# Reviewing nanobody mutations against a YdhG-like protein

Target, a YdhG-like domain-containing protein from Aliicoccus persicus: MDINEYLDGYSETQQAFVQEIFDWISEKYPQLKQEVKWNQPMYTHEGTYIIAFSLSKAHMSVSPEFKGMDVFKDKIEAAGYTHSKMLFRIKYTDKVDYDLLSEMIEFNIEDKAGYTKFWRG

Starting nanobody (VHH), numbered sequentially like the target: QVQLQESGGGLVQAGGSLRLSCAASERTDSIYRMGWFRQAPGREREFLAQIFWEDGFTYYAESVKDRTTISRDNAKNTVYLEMNNLNADDTGIYFCAALVLIEDEGGPLEEYWGQGTQVTVSS

This is the structural model for those sequences.
């Protein structure tokens, strides 16, 4: 499944919200590859997972792996997002904290430099 | 090593239902999520459903969401798939998969697959 097929299953509001974020990532981080795995849009770098997204009815979940959650927990909470151990949630009505997303993406790119497995955890 | 064992496949009449189960070997504190995929003859393996182990949150492929339920039993390390109103297009090999977090010193997230169970839908 490609990303366009994935998005066709969601409402126009959900598609617009997510597409704005995906366009921003692709423009700012052209070195990342977009793909769909486990029905989850994700961005990879040199064969390794960087960040991924999952859509539900009320929110988008963001999955930067455990280490990303651990490093950025205080900033995730300060942005007002709920979270679990492995993901945090941005409601479609929330403001998207693009500075936080940038920090997570850049952290994972640097921390996973030379990493050979798809998942870090 | 995590091992996954699917059960519940077989021959089903069109319009009927399936209920599959998949038990993971004992490493309960390490499961991040489990899911179900299927592969029809001559086609790529397709995602059906997944469940995030910690919070129980579920995600479904759009094509099957109206008739499919994924659920879990944490005590048994077991994930279930229920699918109703089966038709011939549902024939294929159904695979269980798990993403398992190795938590010592930030160990890797590992992806494990079952051997698959055949489901055949007859008219």

The site spanned target strands carrying Gln40, Ser54 and Arg89, and loops carrying Trp38, Ser84 to Leu87, and Trp119 to Gly121. All three binder CDRs and some framework residues met it. Every structure and binding effect here was computed rather than measured, and could be mistaken. Each round was compared with the parent, the best design up to then.

## Glutamate in place of Gly35

With glutamate in place of Gly35, the binder was predicted to bind far more loosely. This CDR1 glycine had only grazed target Trp38, and the variant could not be placed reliably. There was probably little room for a charged side chain beside the indole.

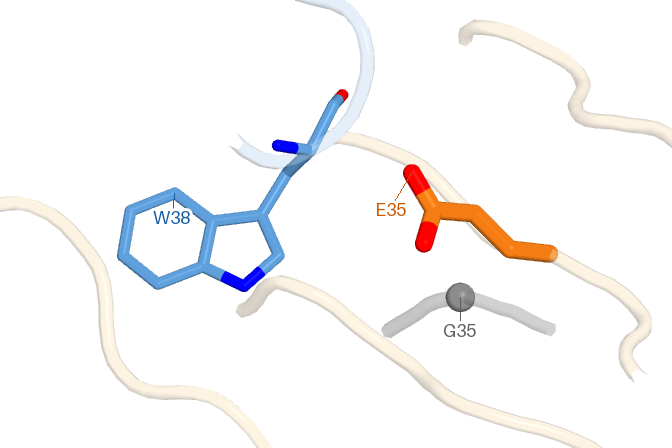
Glutamate in place of Gly35 near target Trp38, with the old side chain gray, the new orange and target residues blue. Each close-up shows one of several predicted models, with close polar atoms joined by dashes; the text goes by what most predictions agree on, which may be fewer bonds.

## Aspartate in place of Glu111

The variant with aspartate in place of Glu111 showed much poorer predicted binding. The CDR3 glutamate had hydrogen-bonded to target Trp119; with aspartate, the binding geometry became uncertain. Aspartate keeps the charge but is a methylene shorter, so reach may have mattered.

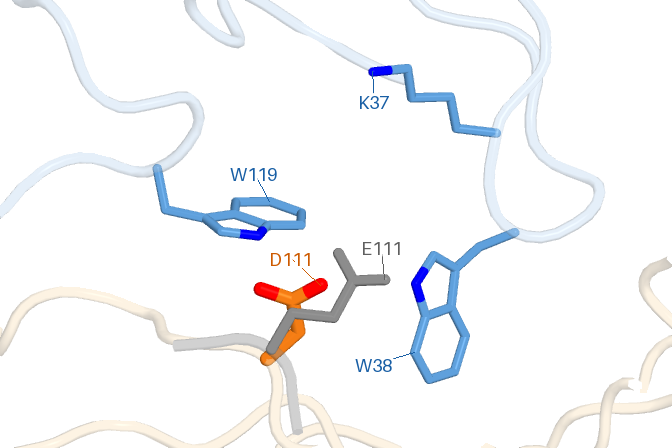
Aspartate in place of Glu111, with target Lys37, Trp38 and Trp119.

## Phenylalanine in place of Tyr59

With phenylalanine in place of Tyr59, modelled binding held roughly steady. The CDR2 tyrosine had rested against target Ser54 and Leu55 and hydrogen-bonded to Ser61, whereas phenylalanine only brushed Leu55 and Ser56. The hydroxyl seemed dispensable, but the parent stayed.

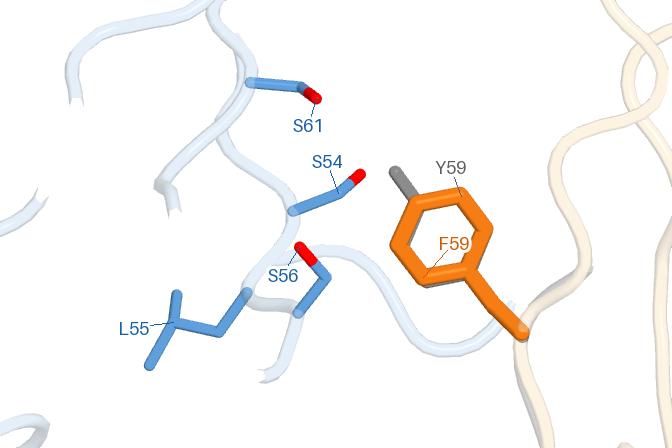
Phenylalanine in place of Tyr59, with target Ser54, Leu55, Ser56 and Ser61.

## Tyrosine in place of Gln50

Tyrosine in place of Gln50 came out far behind the parent in predicted affinity. The CDR2 glutamine had lain against target Trp38 and hydrogen-bonded to its backbone. No dependable complex emerged with tyrosine, whose rigid ring probably could not fit where the slender amide had.

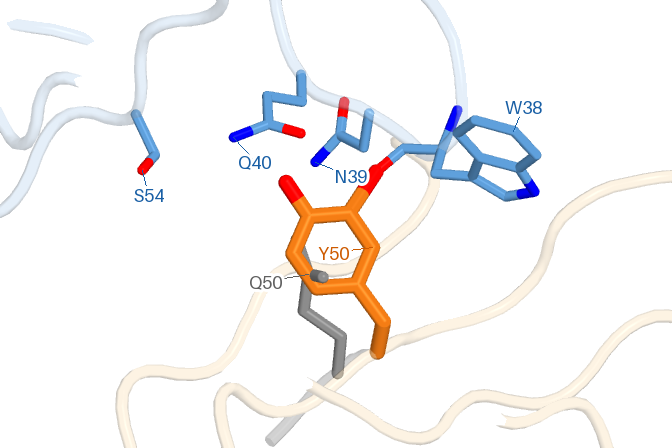
Tyrosine in place of Gln50, with target Trp38, Asn39, Gln40 and Ser54.

## Histidine in place of Leu99

The binder with histidine in place of Leu99 was a comparable predicted hit and did not replace the parent. Like leucine, histidine at this CDR3 position nestled against target Trp38 and Trp119. Binder Gln50 lost its hydrogen bond to the Trp38 backbone, apparently at little net cost.

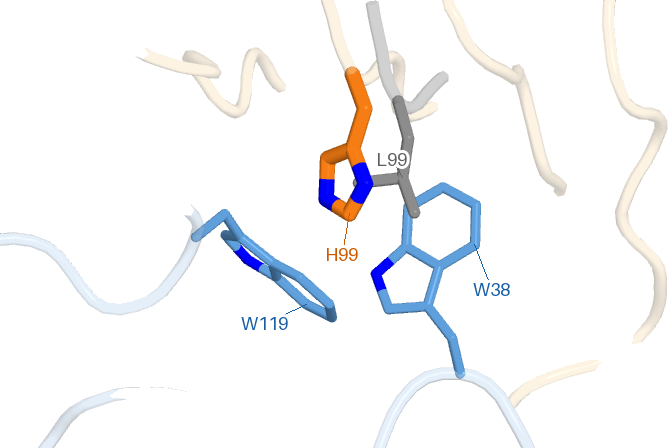
Histidine in place of Leu99, with target Trp38 and Trp119.

## Asparagine in place of Leu109

Binding was computed to be weaker with asparagine in place of Leu109. The CDR3 leucine had leaned on target Trp119 and Gly121, and the variant's placement was doubtful. A polar amide was plausibly a poorer partner for the indole than leucine's hydrocarbon.

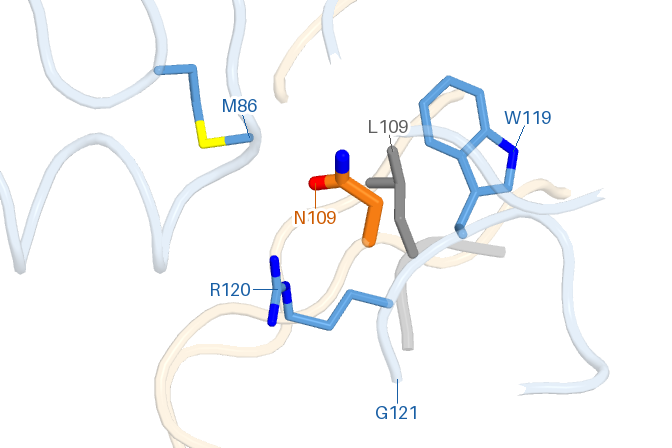
Asparagine in place of Leu109, with target Met86, Trp119, Arg120 and Gly121.

## Tryptophan in place of Glu110

With tryptophan in place of Glu110, the binder was expected to hold on far less tightly. The CDR3 glutamate had formed a salt bridge with target Lys117, which tryptophan cannot do. With no trustworthy arrangement to inspect, lost charge and added bulk remained equally possible causes.

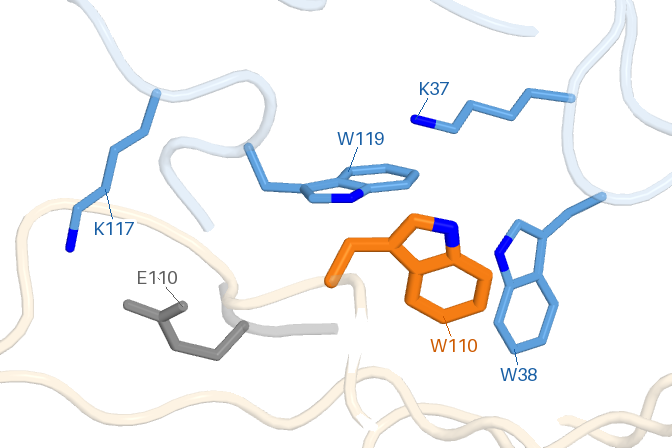
Tryptophan in place of Glu110, overlaid on the parent's pose, with target Lys37, Trp38, Lys117 and Trp119.

## Proline in place of Leu99

The variant with proline in place of Leu99 showed much poorer modelled binding. Leucine's contacts with target Trp38 and Trp119 gave way to an uncertain complex. Proline has less reach and lacks a backbone NH, so it may have distorted the base of CDR3.

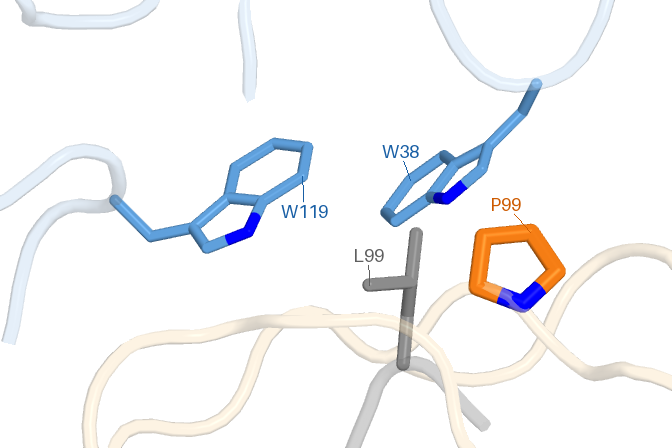
Proline in place of Leu99, with target Trp38 and Trp119.

## Lysine in place of Leu99

With lysine in place of Leu99, predicted binding dropped sharply, and the binder found no well-defined position. Lysine can pair with aromatic rings, but burying its charge against target Trp38 and Trp119 was probably costly. The tolerated histidine, by contrast, can remain neutral.

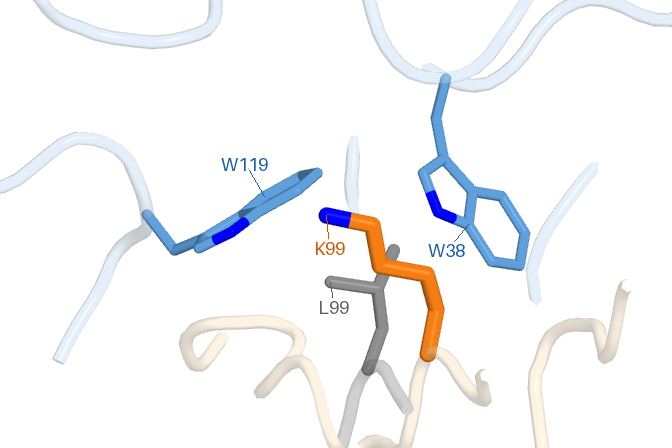
Lysine in place of Leu99, with target Trp38 and Trp119.

## Aspartate in place of Arg33

Aspartate in place of Arg33 fell far behind the parent in computed affinity. The CDR1 arginine had lain along target Trp38 and hydrogen-bonded to Gln40; the variant's contacts could not be established. A short acid presumably supplied neither the reach nor the cation that suits an indole face.

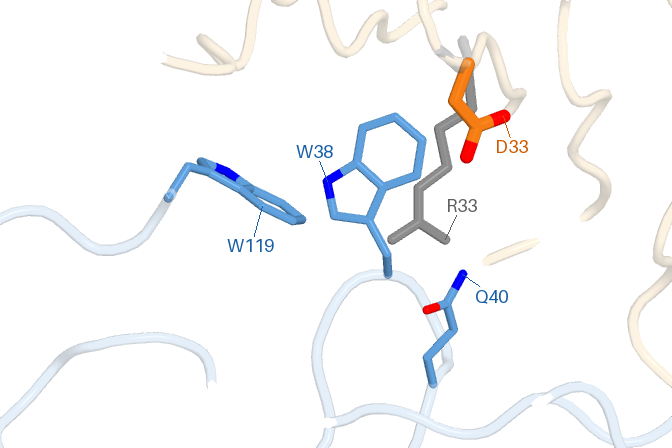
Aspartate in place of Arg33, with target Trp38, Gln40 and Trp119.

## Tryptophan in place of Tyr32

The binder with tryptophan in place of Tyr32 was predicted to be about as strong a hit as the parent, which was retained. The larger CDR1 ring kept tyrosine's contact with target Met86 and also reached Ser63 and Trp119. There seemed to be room here, but no reward for filling it.

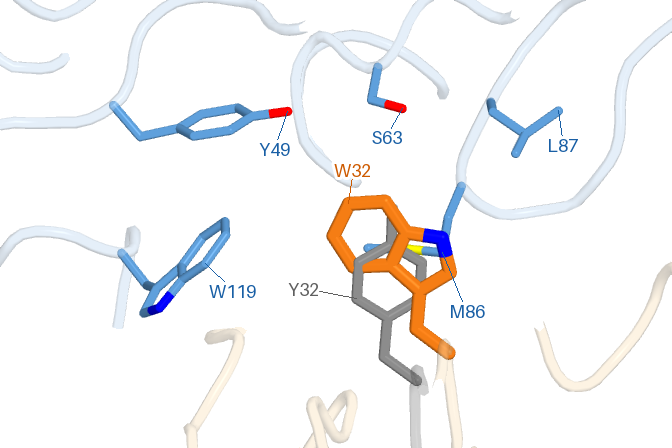
Tryptophan in place of Tyr32, with target Tyr49, Ser63, Met86, Leu87 and Trp119.

## Phenylalanine in place of Leu99

Far weaker binding was computed for phenylalanine in place of Leu99, with no credible fit against the target. Since leucine and the smaller histidine ring had both fitted against target Trp38 and Trp119, size or shape probably limited this position, and hydrophobicity alone was not enough.

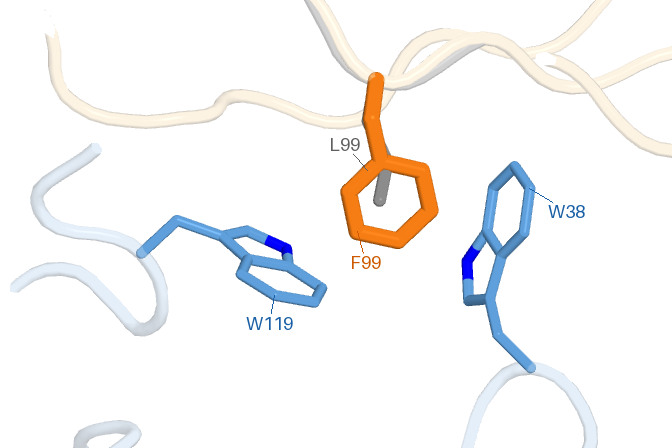
Phenylalanine in place of Leu99, overlaid on the parent's pose, with target Trp38 and Trp119.

## Glutamate in place of Asp55

With glutamate in place of Asp55, the binder was predicted to bind more tightly, and it became the parent. The CDR2 aspartate had formed a salt bridge with target Arg89. Glutamate instead hydrogen-bonded to Ser84 and settled against Ser84 and Leu87, while binder Pro108 gained contact with target Gly121. The extra methylene apparently allowed a closer fit that outweighed the lost ion pair.

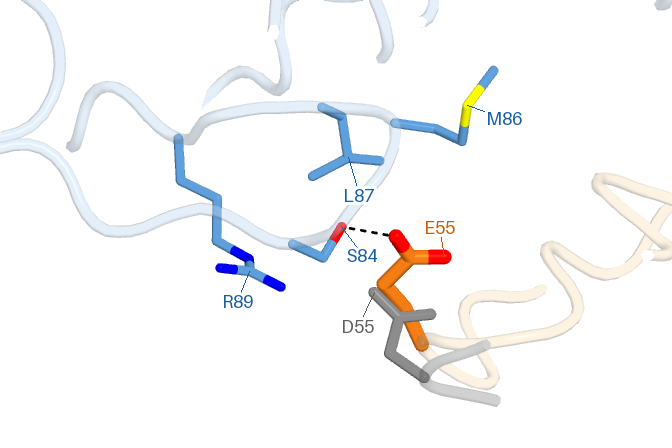
Glutamate in place of Asp55, with target Ser84, Met86, Leu87 and Arg89.

## Phenylalanine in place of Tyr32

The variant with phenylalanine in place of Tyr32 showed poorer predicted binding than its Glu55 parent. The ring still met target Met86, but binder Glu111 lost its hydrogen bond to target Trp119. That indirect change may explain the decline, though the contacts did not reveal how removing a hydroxyl caused it.

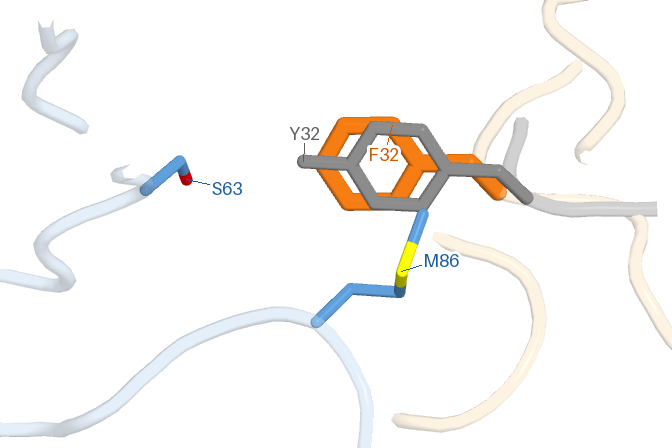
Phenylalanine in place of Tyr32, with target Ser63 and Met86.

## Alanine in place of Pro108

With alanine in place of Pro108, modelled binding rose, and the mutation was carried forward alongside Glu55. Both proline and alanine touched target Gly121, so the contacts left the gain unexplained. Removing proline's backbone constraint may have let CDR3 settle more comfortably.

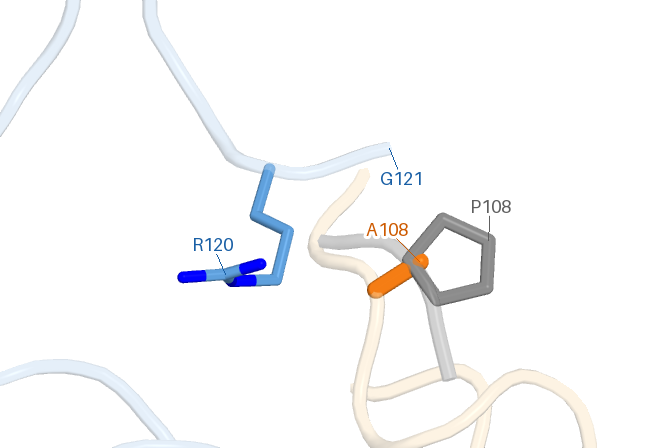
Alanine in place of Pro108, with target Arg120 and Gly121.

## Leucine in place of Gly107

Leucine in place of Gly107 came out behind the parent in predicted affinity. The CDR3 glycine had only skimmed target Phe66, whereas leucine made fuller contact. That added contact did not account for the decline; the loop may have needed glycine's backbone freedom.

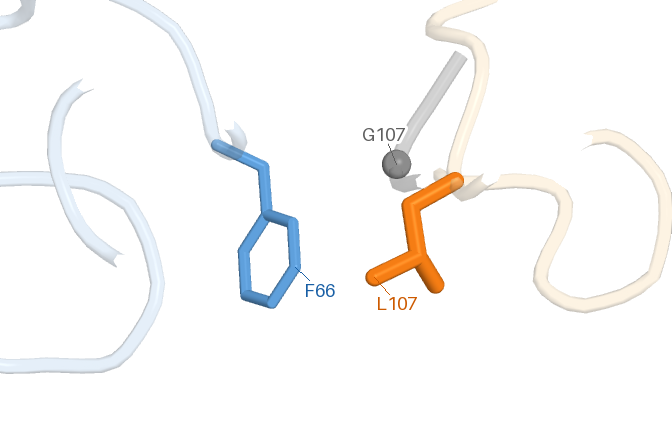
Leucine in place of Gly107, with target Phe66.

## The resulting design

The best design overall carried Glu55 and Ala108: QVQLQESGGGLVQAGGSLRLSCAASERTDSIYRMGWFRQAPGREREFLAQIFWEEGFTYYAESVKDRTTISRDNAKNTVYLEMNNLNADDTGIYFCAALVLIEDEGGALEEYWGQGTQVTVSS

Its predicted binding was far better than the starting nanobody's, and its interface was modelled with confidence.

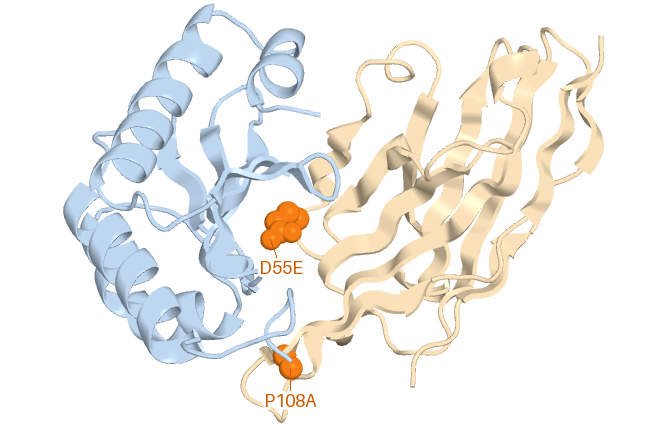
The whole final complex, with the target pale blue, the binder pale orange and the mutated side chains as orange spheres.

## What this target wants from a binder

The predictions favored a close fit around target Trp38 and Trp119. Binder Arg33, Phe37, Phe47, Gln50, Ala97, Leu99 and Glu111 surrounded Trp38, while Leu99, Leu109 and Glu111 engaged Trp119. The preferred side chains were a long cation at 33, none at 35, a slim amide at 50, leucine or histidine at 99, a hydrophobe at 109 and the longer acid at 111. Glu110 was also best left alone, although its salt bridge was absent from the final model.

Along the target loop from Ser84 to Leu87, the predictions favored glutamate over aspartate at binder position 55, and tyrosine at 32, where tryptophan had also been tolerated in the starting design. Near the target's C-terminus, they favored alanine over proline at binder position 108, with glycine kept at 107.

The changes they argued against most strongly were added bulk or charge beside target Trp38, proline at binder position 99, a short acid at 33 or 111, and tryptophan at 110. Extra contact alone, as at 32 and 107, brought no predicted gain.